# Nanobody variants against the molybdopterin synthase sulfur carrier subunit

The target was the molybdopterin synthase sulfur carrier subunit from Ovalentaria.

Target sequence: MCGSLGVRGAAPDERSVWWFFMTAQVLVLYFAKSAELTGRKEEELPDVPTPISSGDLWRLLLRRHPRLSALQHHVVLAVRQQYVAVGDQVVTLADGDEVAVVPPLSGG

Starting nanobody, numbered sequentially along the chain: ELQLVESGGGLVQAGGSLTVSCAASGFPVELSLVGWSRQAPGKERELVAAIDVLGIIAYADTVKGRFTISRDNAKNTLYLQMNSLKPEDTAMYYCAKLTFRYGETKEYWGQGTQVTVSG

In silico complex, binder last:
Amino acid sequence: MCGSLGVRGAAPDERSVWWFFMTAQVLVLYFAKSAELTGRKEEELPDVPTPISSGDLWRLLLRRHPRLSALQHHVVLAVRQQYVAVGDQVVTLADGDEVAVVPPLSGG
Amino acid sequence: ELQLVESGGGLVQAGGSLTVSCAASGFPVELSLVGWSRQAPGKERELVAAIDVLGIIAYADTVKGRFTISRDNAKNTLYLQMNSLKPEDTAMYYCAKLTFRYGETKEYWGQGTQVTVSG
């Protein structure tokens, strides 16, 4: 039994309680140790809240892939190829945006 | 394939309580914006509760304080606990996977479960 896809018209009014549930489809890229810990090089997340703090974004990834906790306090995110320290910085995401998990690298 | 199966509806006297459930498959509830909508006869479908991937919850004013949305991530299941039910809560209740995008909102929903509040 399949669900139905409906269209509710325009995005929620900014005065509506539902406005704060805006989301974006995001491609997450896992490099180096993070690829080993997750078992994949990339992952599509369909409903990432936006805007979102980099800390909340990291916590979402940790919930998805608990083994990423091994990188806690050592990882940097890159949103649209711009480094973002994990913390209180807020980012706005759009569909198709890339979020890279960049762990510290041992010098070759 | 994405599927949403609602259950737990029924006939309840005014002032009573009822919990409806939604078994989801084809996507993880914990990584999705999900919620409950309802449609009363002759009315448009309205969203009554939603929970996002961060666990942030919102309710329509008409149900706030009486309804509680929750999820069980291990069972990939969404719940709506409805207390202090009123005849105006009578509706077909639909579990929904929601996407609020710039310019467009999309909703996947199941077949629904009927809740009828008498008296």

Every structure and effect reported here came from computation, not measurement.

## Round 1: Glu104→Tyr

Once Glu104→Tyr was in the binder's CDR3, predicted affinity was higher. The glutamate had rested against target Val7, whereas the tyrosine only grazed target Gly9, Ala10, Ala11 and Asp95. Elsewhere, binder Leu54 reached target Ile52, and binder Thr105 gained a hydrogen bond to the backbone of target Ala10. These additions, or the removal of a negative charge near the target aspartate, may have helped. This variant became the working design.

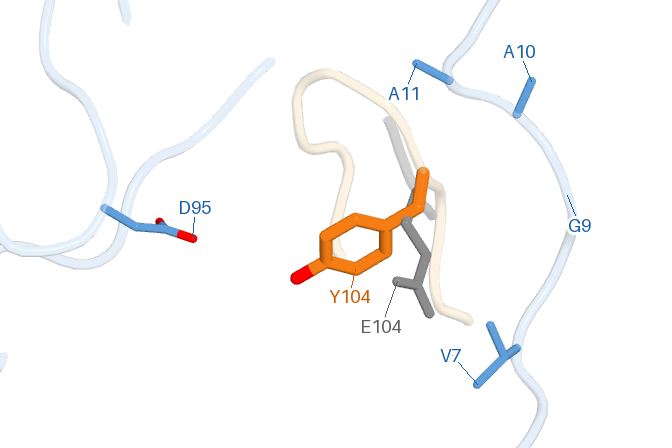
Glu104→Tyr, with the old side chain in gray, the new one in orange, and target Val7, Gly9, Ala10, Ala11 and Asp95 in blue. Dashes in these pictures mark polar contacts in a single prediction; the text goes by what most predictions agree on, which may be fewer bonds.

## Round 2: Tyr104→Pro

With Tyr104→Pro, the binder was predicted to underperform the working design. Proline kept only a faint contact with target Gly9. Binder Tyr102 gained contact with target Met22, but binder Leu54 left target Ile52. Proline's short ring restricts the backbone, which may have suited this stretch of CDR3 poorly. Tyr104 was kept.

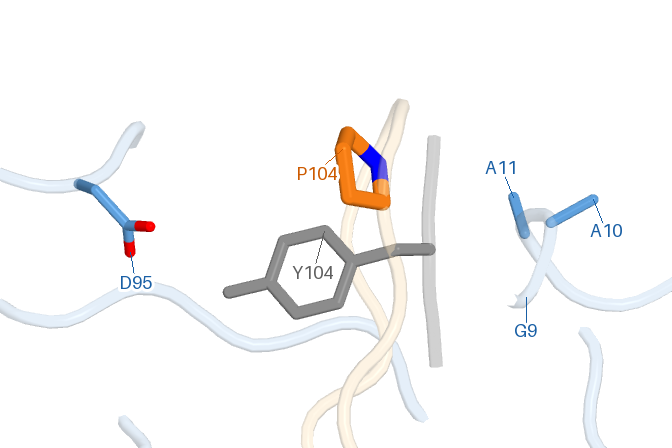
Tyr104→Pro beside target Gly9, Ala10, Ala11 and Asp95.

## Round 3: Tyr104→Thr

The Tyr104→Thr variant was modelled as binding more weakly than the working design. Threonine skimmed the target from Val7 to Ala11 without reaching Asp95, and binder Trp109 gained a backbone hydrogen bond with target Ser4. These contacts did not readily explain the decline. Tyrosine stayed, having outranked glutamate, proline and threonine, perhaps because its bulk helped shape the loop.

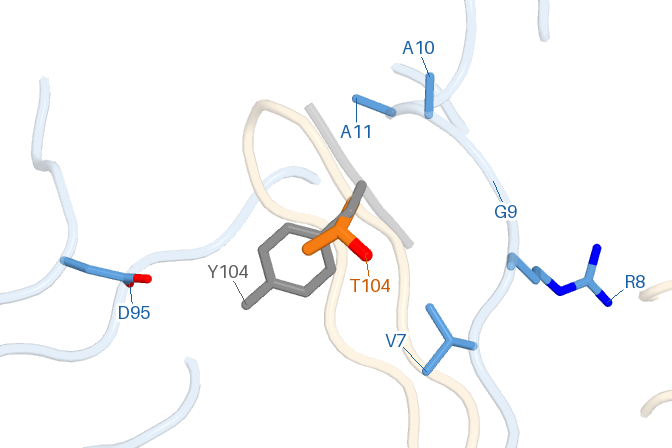
Tyr104→Thr with target Val7 through Ala11 and Asp95.

## Round 4: Leu54→Glu

When the binder carried Leu54→Glu in CDR2, its predicted affinity fell sharply. Leucine had nestled against target Pro49, Ile52 and Asp56. The variant could not be placed reliably on the target, so its contacts were unknown. A carboxylate would probably be unwelcome beside two nonpolar residues and an aspartate of like charge. Leu54 remained.

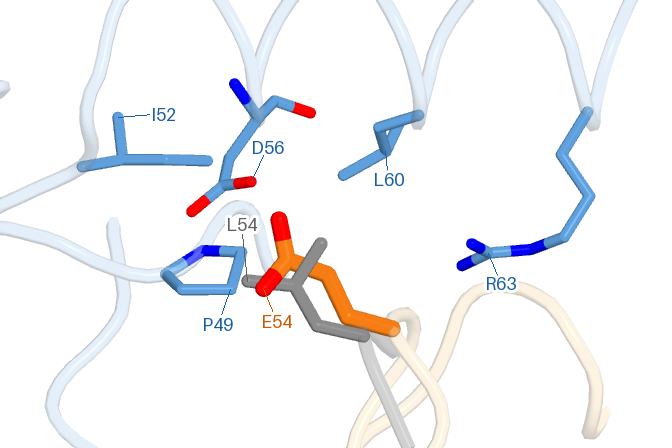
Leu54→Glu with target Pro49, Ile52, Asp56, Leu60 and Arg63.

## Round 5: Ala58→Gly

With Ala58→Gly in CDR2, computed affinity was higher. Alanine had pressed against target Trp18 and Phe21, while glycine only brushed those rings and target Val17. Binder Ala50 lost contact with target Phe21, but binder Leu33 gained contacts with target Thr23 and Asp47. Removing a methyl group may have let the binder settle more comfortably around the aromatic pair. Gly58 joined Tyr104 in the working design.

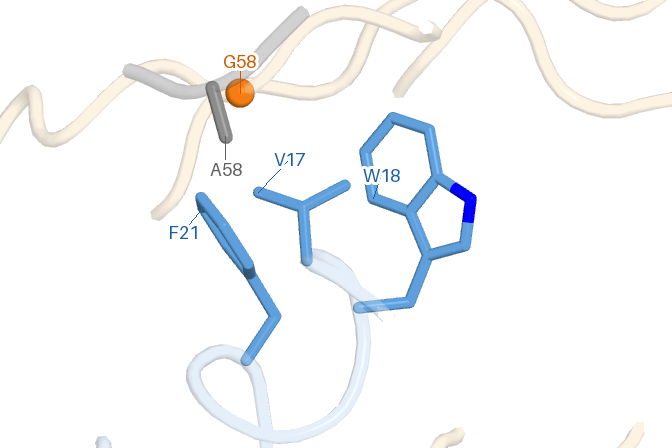
Ala58→Gly beside target Val17, Trp18 and Phe21.

## Round 6: Leu31→Phe

The binder bearing Leu31→Phe in CDR1 was predicted to perform much like the working design. Leucine had lain against target Leu45 and Arg64; phenylalanine lay against target Leu60, Arg63 and Arg64. Binder Glu30 gained a salt bridge with target Arg63 and binder Trp109 reached target Val7, while binder Leu33 lost its packing with target Asp47. One set of contacts apparently substituted for another, and the edit was not carried forward.

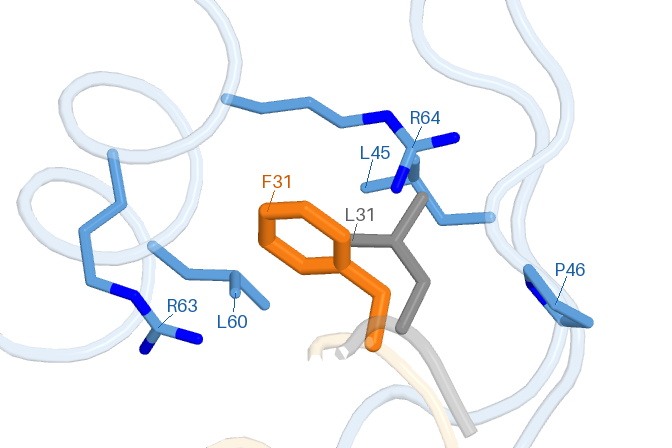
Leu31→Phe among target Leu45, Pro46, Leu60, Arg63 and Arg64.

## Round 7: Phe100→Arg

Phe100→Arg in CDR3 gave a binder expected to bind far more weakly than the working design. Phenylalanine had sat among target Pro12, Trp18, Phe21 and Met22. Arginine kept the last three and the backbone pairing with target Thr23, even adding hydrogen bonds to target Trp18 and Thr23. However, it missed the proline, and binder Ile56 parted from target Phe21. The new bonds probably could not repay the cost of placing a charge in nonpolar surroundings. Phe100 stayed.

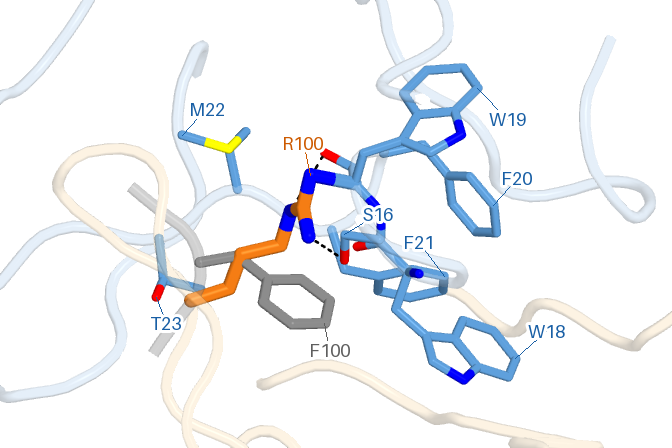
Phe100→Arg with target Ser16 and Trp18 through Thr23.

## Round 8: Lys106→Tyr

When Lys106→Tyr was introduced into CDR3, predicted affinity dropped steeply. Lysine had made only glancing contact with target Gly6 and Val7, and the variant yielded no dependable binding arrangement. So little original contact left the size of the loss unexplained, although a rigid ring may have fitted less easily than a flexible chain. Lys106 was retained.

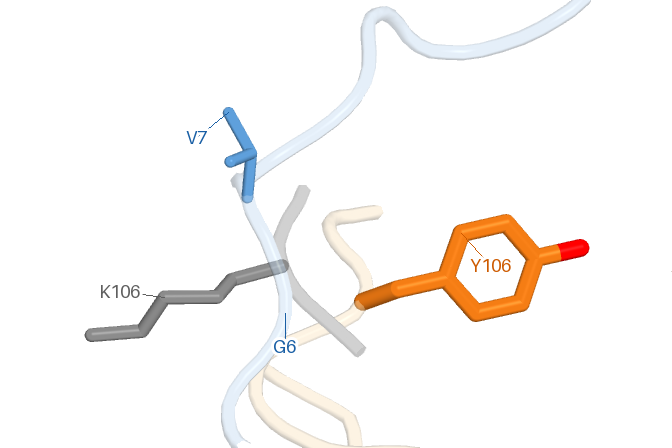
Lys106→Tyr with target Gly6 and Val7.

## Round 9: Leu33→Gln

Once Leu33→Gln was in CDR1, modelled affinity was far lower. Leucine had fitted against target Phe21, Thr23 and Asp47, with a backbone hydrogen bond to the aspartate. Glutamine engaged only target Phe21, through packing and a hydrogen bond to its backbone. The binder shifted, and despite some new contacts, its Phe100 lost target Pro12 and Trp18 and its Trp109 lost packing with target Ser4. The polar amide may have drawn the interface out of alignment. The edit was set aside.

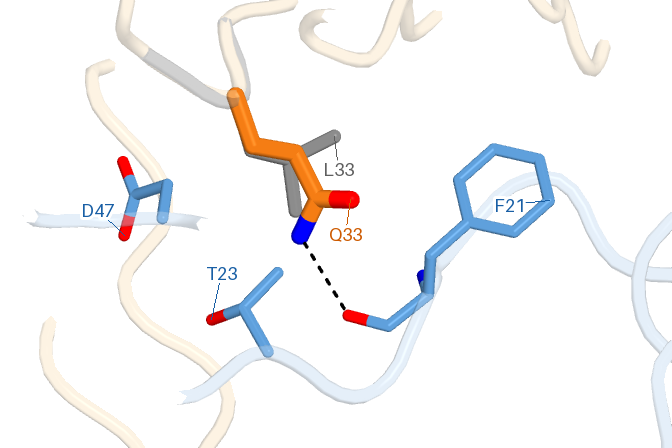
Leu33→Gln near target Phe21, Thr23 and Asp47, with the old binder laid onto the new pose.

## Round 10: Leu33→Pro

With Leu33→Pro, the binder fell short of the working design in the prediction. Proline still met target Asp47 but gave up target Phe21 and Thr23. Having no backbone NH, it could not donate a hydrogen bond to the aspartate. Binder Ala50 gained target Phe21 as binder Ile56 lost it, and binder Phe100 left target Pro12. Leucine was kept, its nonpolar reach seemingly matched by neither replacement.

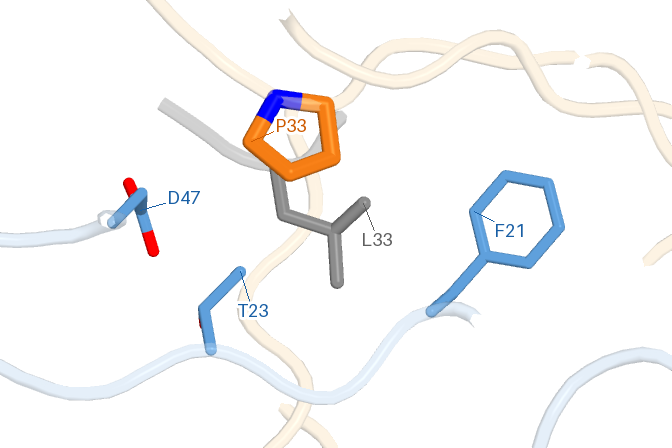
Leu33→Pro beside target Phe21, Thr23 and Asp47.

## Round 11: Glu30→Trp

The CDR1 variant Glu30→Trp was computed to bind much more weakly than the working design. Glutamate's backbone had hydrogen-bonded to target Arg63; tryptophan lost that bond and leaned on target Arg64. Binder Leu33 also lost both its packing and its hydrogen bond with target Asp47. The bulky, neutral ring may have displaced the loop while removing a charge suited to the two arginines. Glu30 remained.

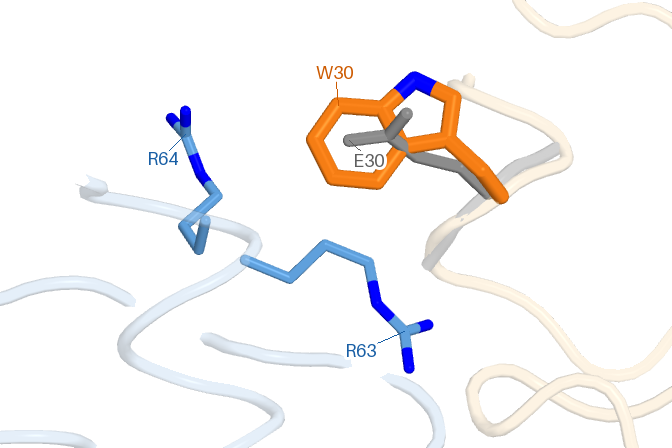
Glu30→Trp beside target Arg63 and Arg64.

## Round 12: Phe100→Leu

When the binder carried Phe100→Leu, its expected affinity fell a long way. Leucine preserved the backbone pairing with target Thr23, but of the ring's packing partners it kept only target Phe21. Binder Ala50 gained that same residue, while binder Leu33 lost packing with target Thr23 and Asp47. Nonpolar character alone appeared insufficient: together with the arginine result, this suggested a need for a broad aromatic face. Phe100 was again retained.

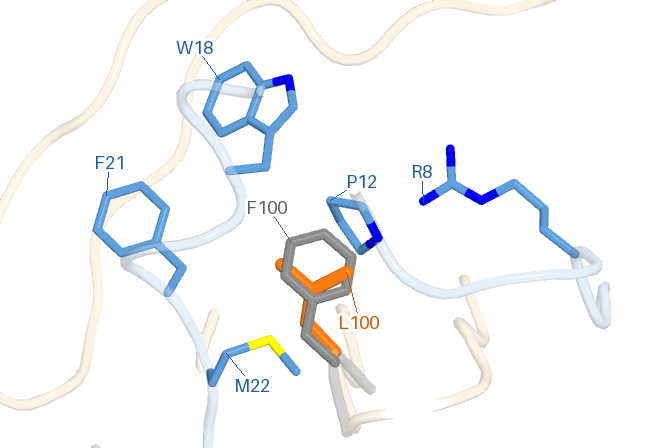
Phe100→Leu among target Arg8, Pro12, Trp18, Phe21 and Met22.

## Round 13: Thr105→Ile

With Thr105→Ile in CDR3, predicted affinity was much lower. Threonine had lightly touched target Val7, Arg8 and Ala10 through Pro12. Isoleucine made a backbone hydrogen bond with target Arg8 and pressed on target Pro12. Meanwhile, binder Asp52 lost packing with target Phe21, as did binder Arg101 with target Thr23. A closer local fit may thus have unsettled other parts of the interface. Thr105 stayed.

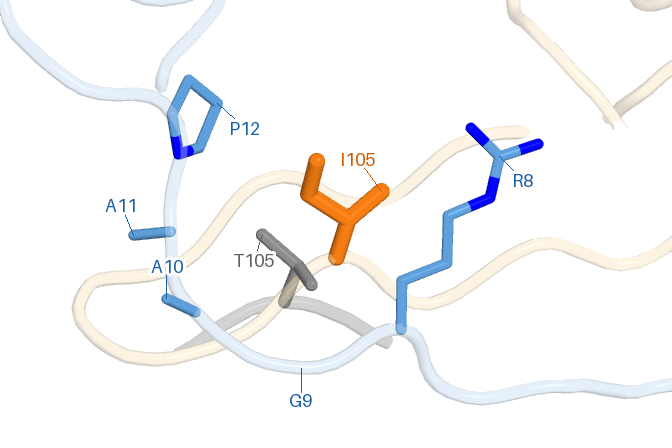
Thr105→Ile alongside target Arg8 through Pro12.

## Round 14: Gly58→Arg

Gly58→Arg left the binder trailing the working design in predicted affinity. Where glycine had scarcely met the target, arginine lay against target Val17, Trp18, Phe20 and Phe21. Binder Ala50 regained target Phe21, but binder Leu33 lost its hold on target Thr23 and Asp47. This roughly reversed the changes of round 5, suggesting that a side chain here interfered with the seating of CDR1. Gly58 was kept.

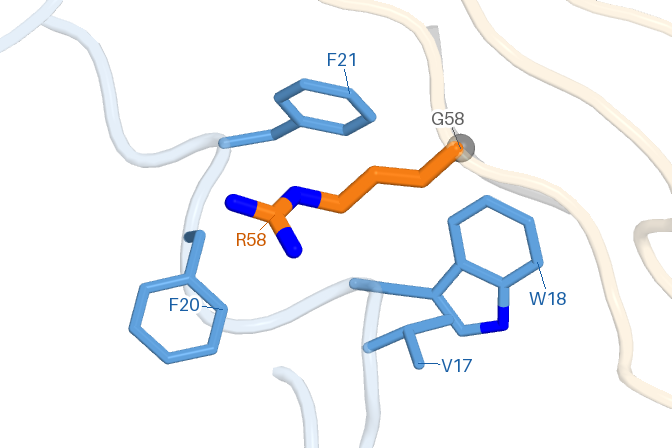
Gly58→Arg beside target Val17, Trp18, Phe20 and Phe21.

## Round 15: Glu30→Ala

The Glu30→Ala variant was predicted to bind more weakly than the working design. Alanine preserved the backbone hydrogen bond to target Arg63, although binder Leu33 lost packing with target Asp47. Since both a small and a large neutral residue had fared worse, glutamate's charge probably helped near target Arg63 and Arg64. The working design was unchanged.

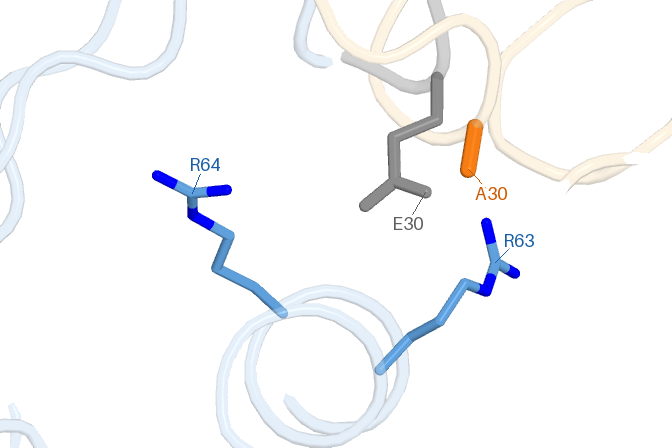
Glu30→Ala with target Arg63 and Arg64.

## Round 16: Gly103→Arg

When CDR3 carried Gly103→Arg, predicted affinity rose. Glycine had merely grazed target Gly9 and Ala11. Arginine formed a backbone-to-backbone hydrogen bond with target Ala10, and binder Thr105 did the same, although binder Lys97 lost its salt bridge with target Asp47. Because the new bonds involved the main chain, the benefit may have come from loop shape more than from charge. Arg103 entered the working design.

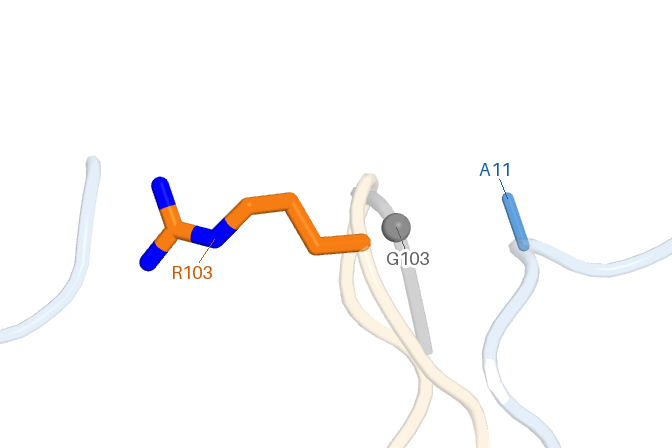
Gly103→Arg beside target Ala11.

## Round 17: Tyr108→Leu

Once Tyr108→Leu was in CDR3, computed affinity was lower. Tyrosine had covered target Gly3, Ser4 and Leu5 and hydrogen-bonded to the glycine's backbone; leucine met only target Leu5. The loop also lost backbone bonds to target Arg8 and Ala10. Gains that included a bond to target Gly9 and the return of binder Lys97's salt bridge apparently did not compensate. Tyr108 remained.

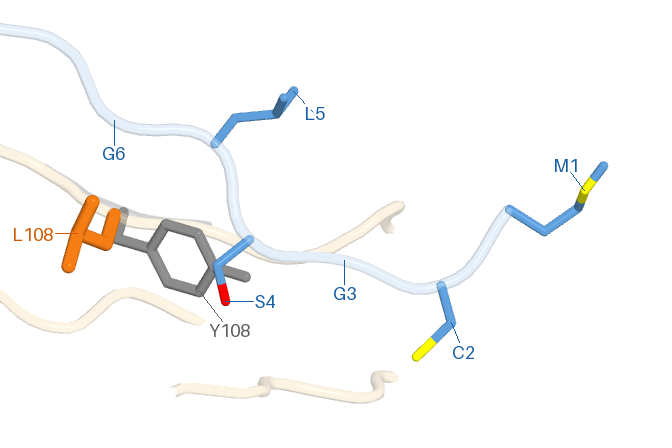
Tyr108→Leu alongside target Met1 through Gly6.

## Round 18: Arg101→His

With Arg101→His in CDR3, the binder was predicted to underperform the working design by a wide margin. Arginine had formed salt bridges with target Asp47 and Asp95, hydrogen-bonded to target Thr23 and rested against target Ala24. Histidine made only faint contacts. Binder Glu30 also lost a salt bridge with target Arg64, and binder Leu31 left target Leu45 and Pro46. Shorter and mostly uncharged, histidine presumably could not span the two aspartates. Arg101 was kept.

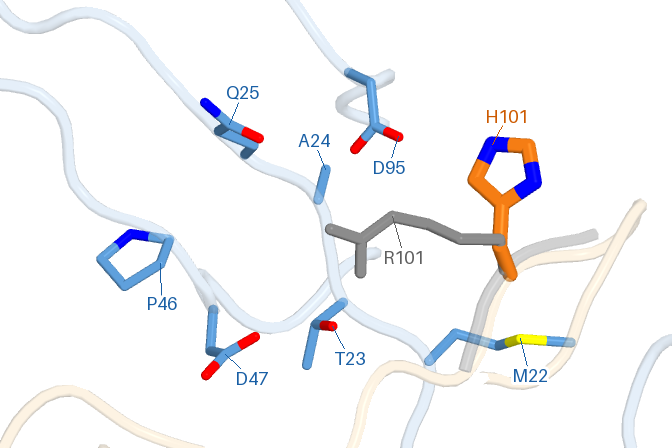
Arg101→His among target Met22, Thr23, Ala24, Asp47 and Asp95.

## Round 19: Tyr108→Trp

The Tyr108→Trp variant was expected to bind less strongly than the working design. Tryptophan covered target Gly3 through Gly6, more than tyrosine had, but lacked the hydrogen bond to target Gly3. Binder Lys97 regained its salt bridge, while binder Arg103 lost its bond with target Ala10 and CDR1 lost some packing. Both replacements had forfeited the bond to target Gly3, hinting that tyrosine's hydroxyl mattered. Tyr108 stayed.

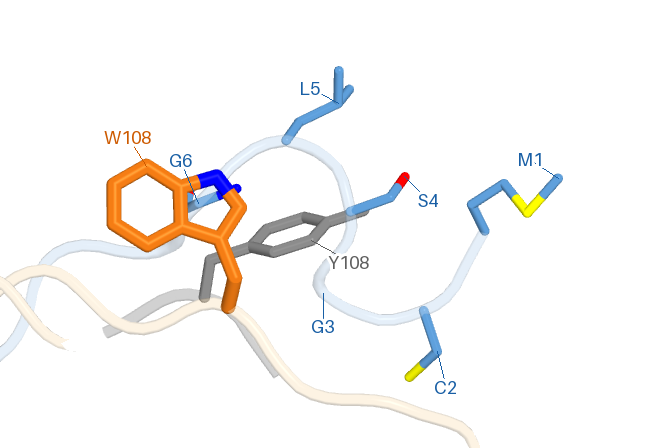
Tyr108→Trp alongside target Met1 through Gly6.

## The final design and the target's preferences

The best design was that of round 16, combining Glu104→Tyr, Ala58→Gly and Gly103→Arg. It was predicted to bind far better than the starting nanobody, and its interface was modelled with confidence.

Final sequence: ELQLVESGGGLVQAGGSLTVSCAASGFPVELSLVGWSRQAPGKERELVAAIDVLGIIGYADTVKGRFTISRDNAKNTLYLQMNSLKPEDTAMYYCAKLTFRYRYTKEYWGQGTQVTVSG

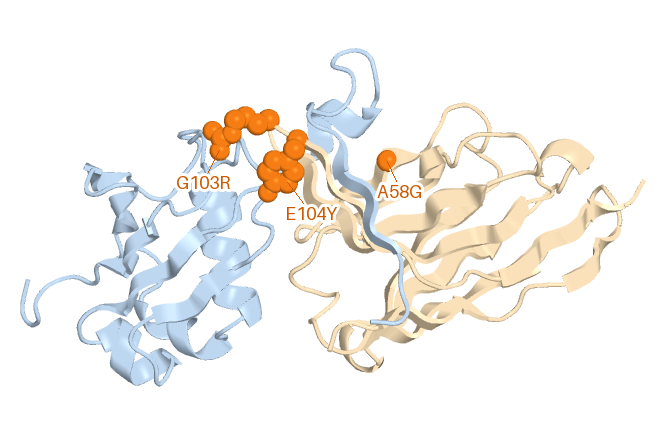
The whole final complex, with the target in pale blue, the binder in pale orange and the side chains that differ from the start as orange spheres.

At the core of the interface, the predictions favored an aromatic ring at binder position 100, facing target Pro12, Trp18, Phe21 and Met22, and a long cationic side chain at 101, linking target Asp47 and Asp95. They preferred nonpolar leucines at binder positions 33 and 54, glycine at 58 beside the target's aromatic pair, and an acidic residue at 30 near target Arg63 and Arg64. Binder position 31 accepted leucine or phenylalanine.

Along the target's N-terminal stretch, they favored backbone pairing through binder Arg103, Thr105, Glu107 and Trp109, accompanied by tyrosines at 104 and 108 and a flexible lysine at 106. They disfavored the charged replacements at binder positions 54 and 100, leucine at 100, histidine at 101, glutamine at 33, proline at 33 or 104, and added bulk at 30, 58, 105 or 106. Extra contact at one position was a poor guide to predicted affinity when other parts of the binder lost their fit.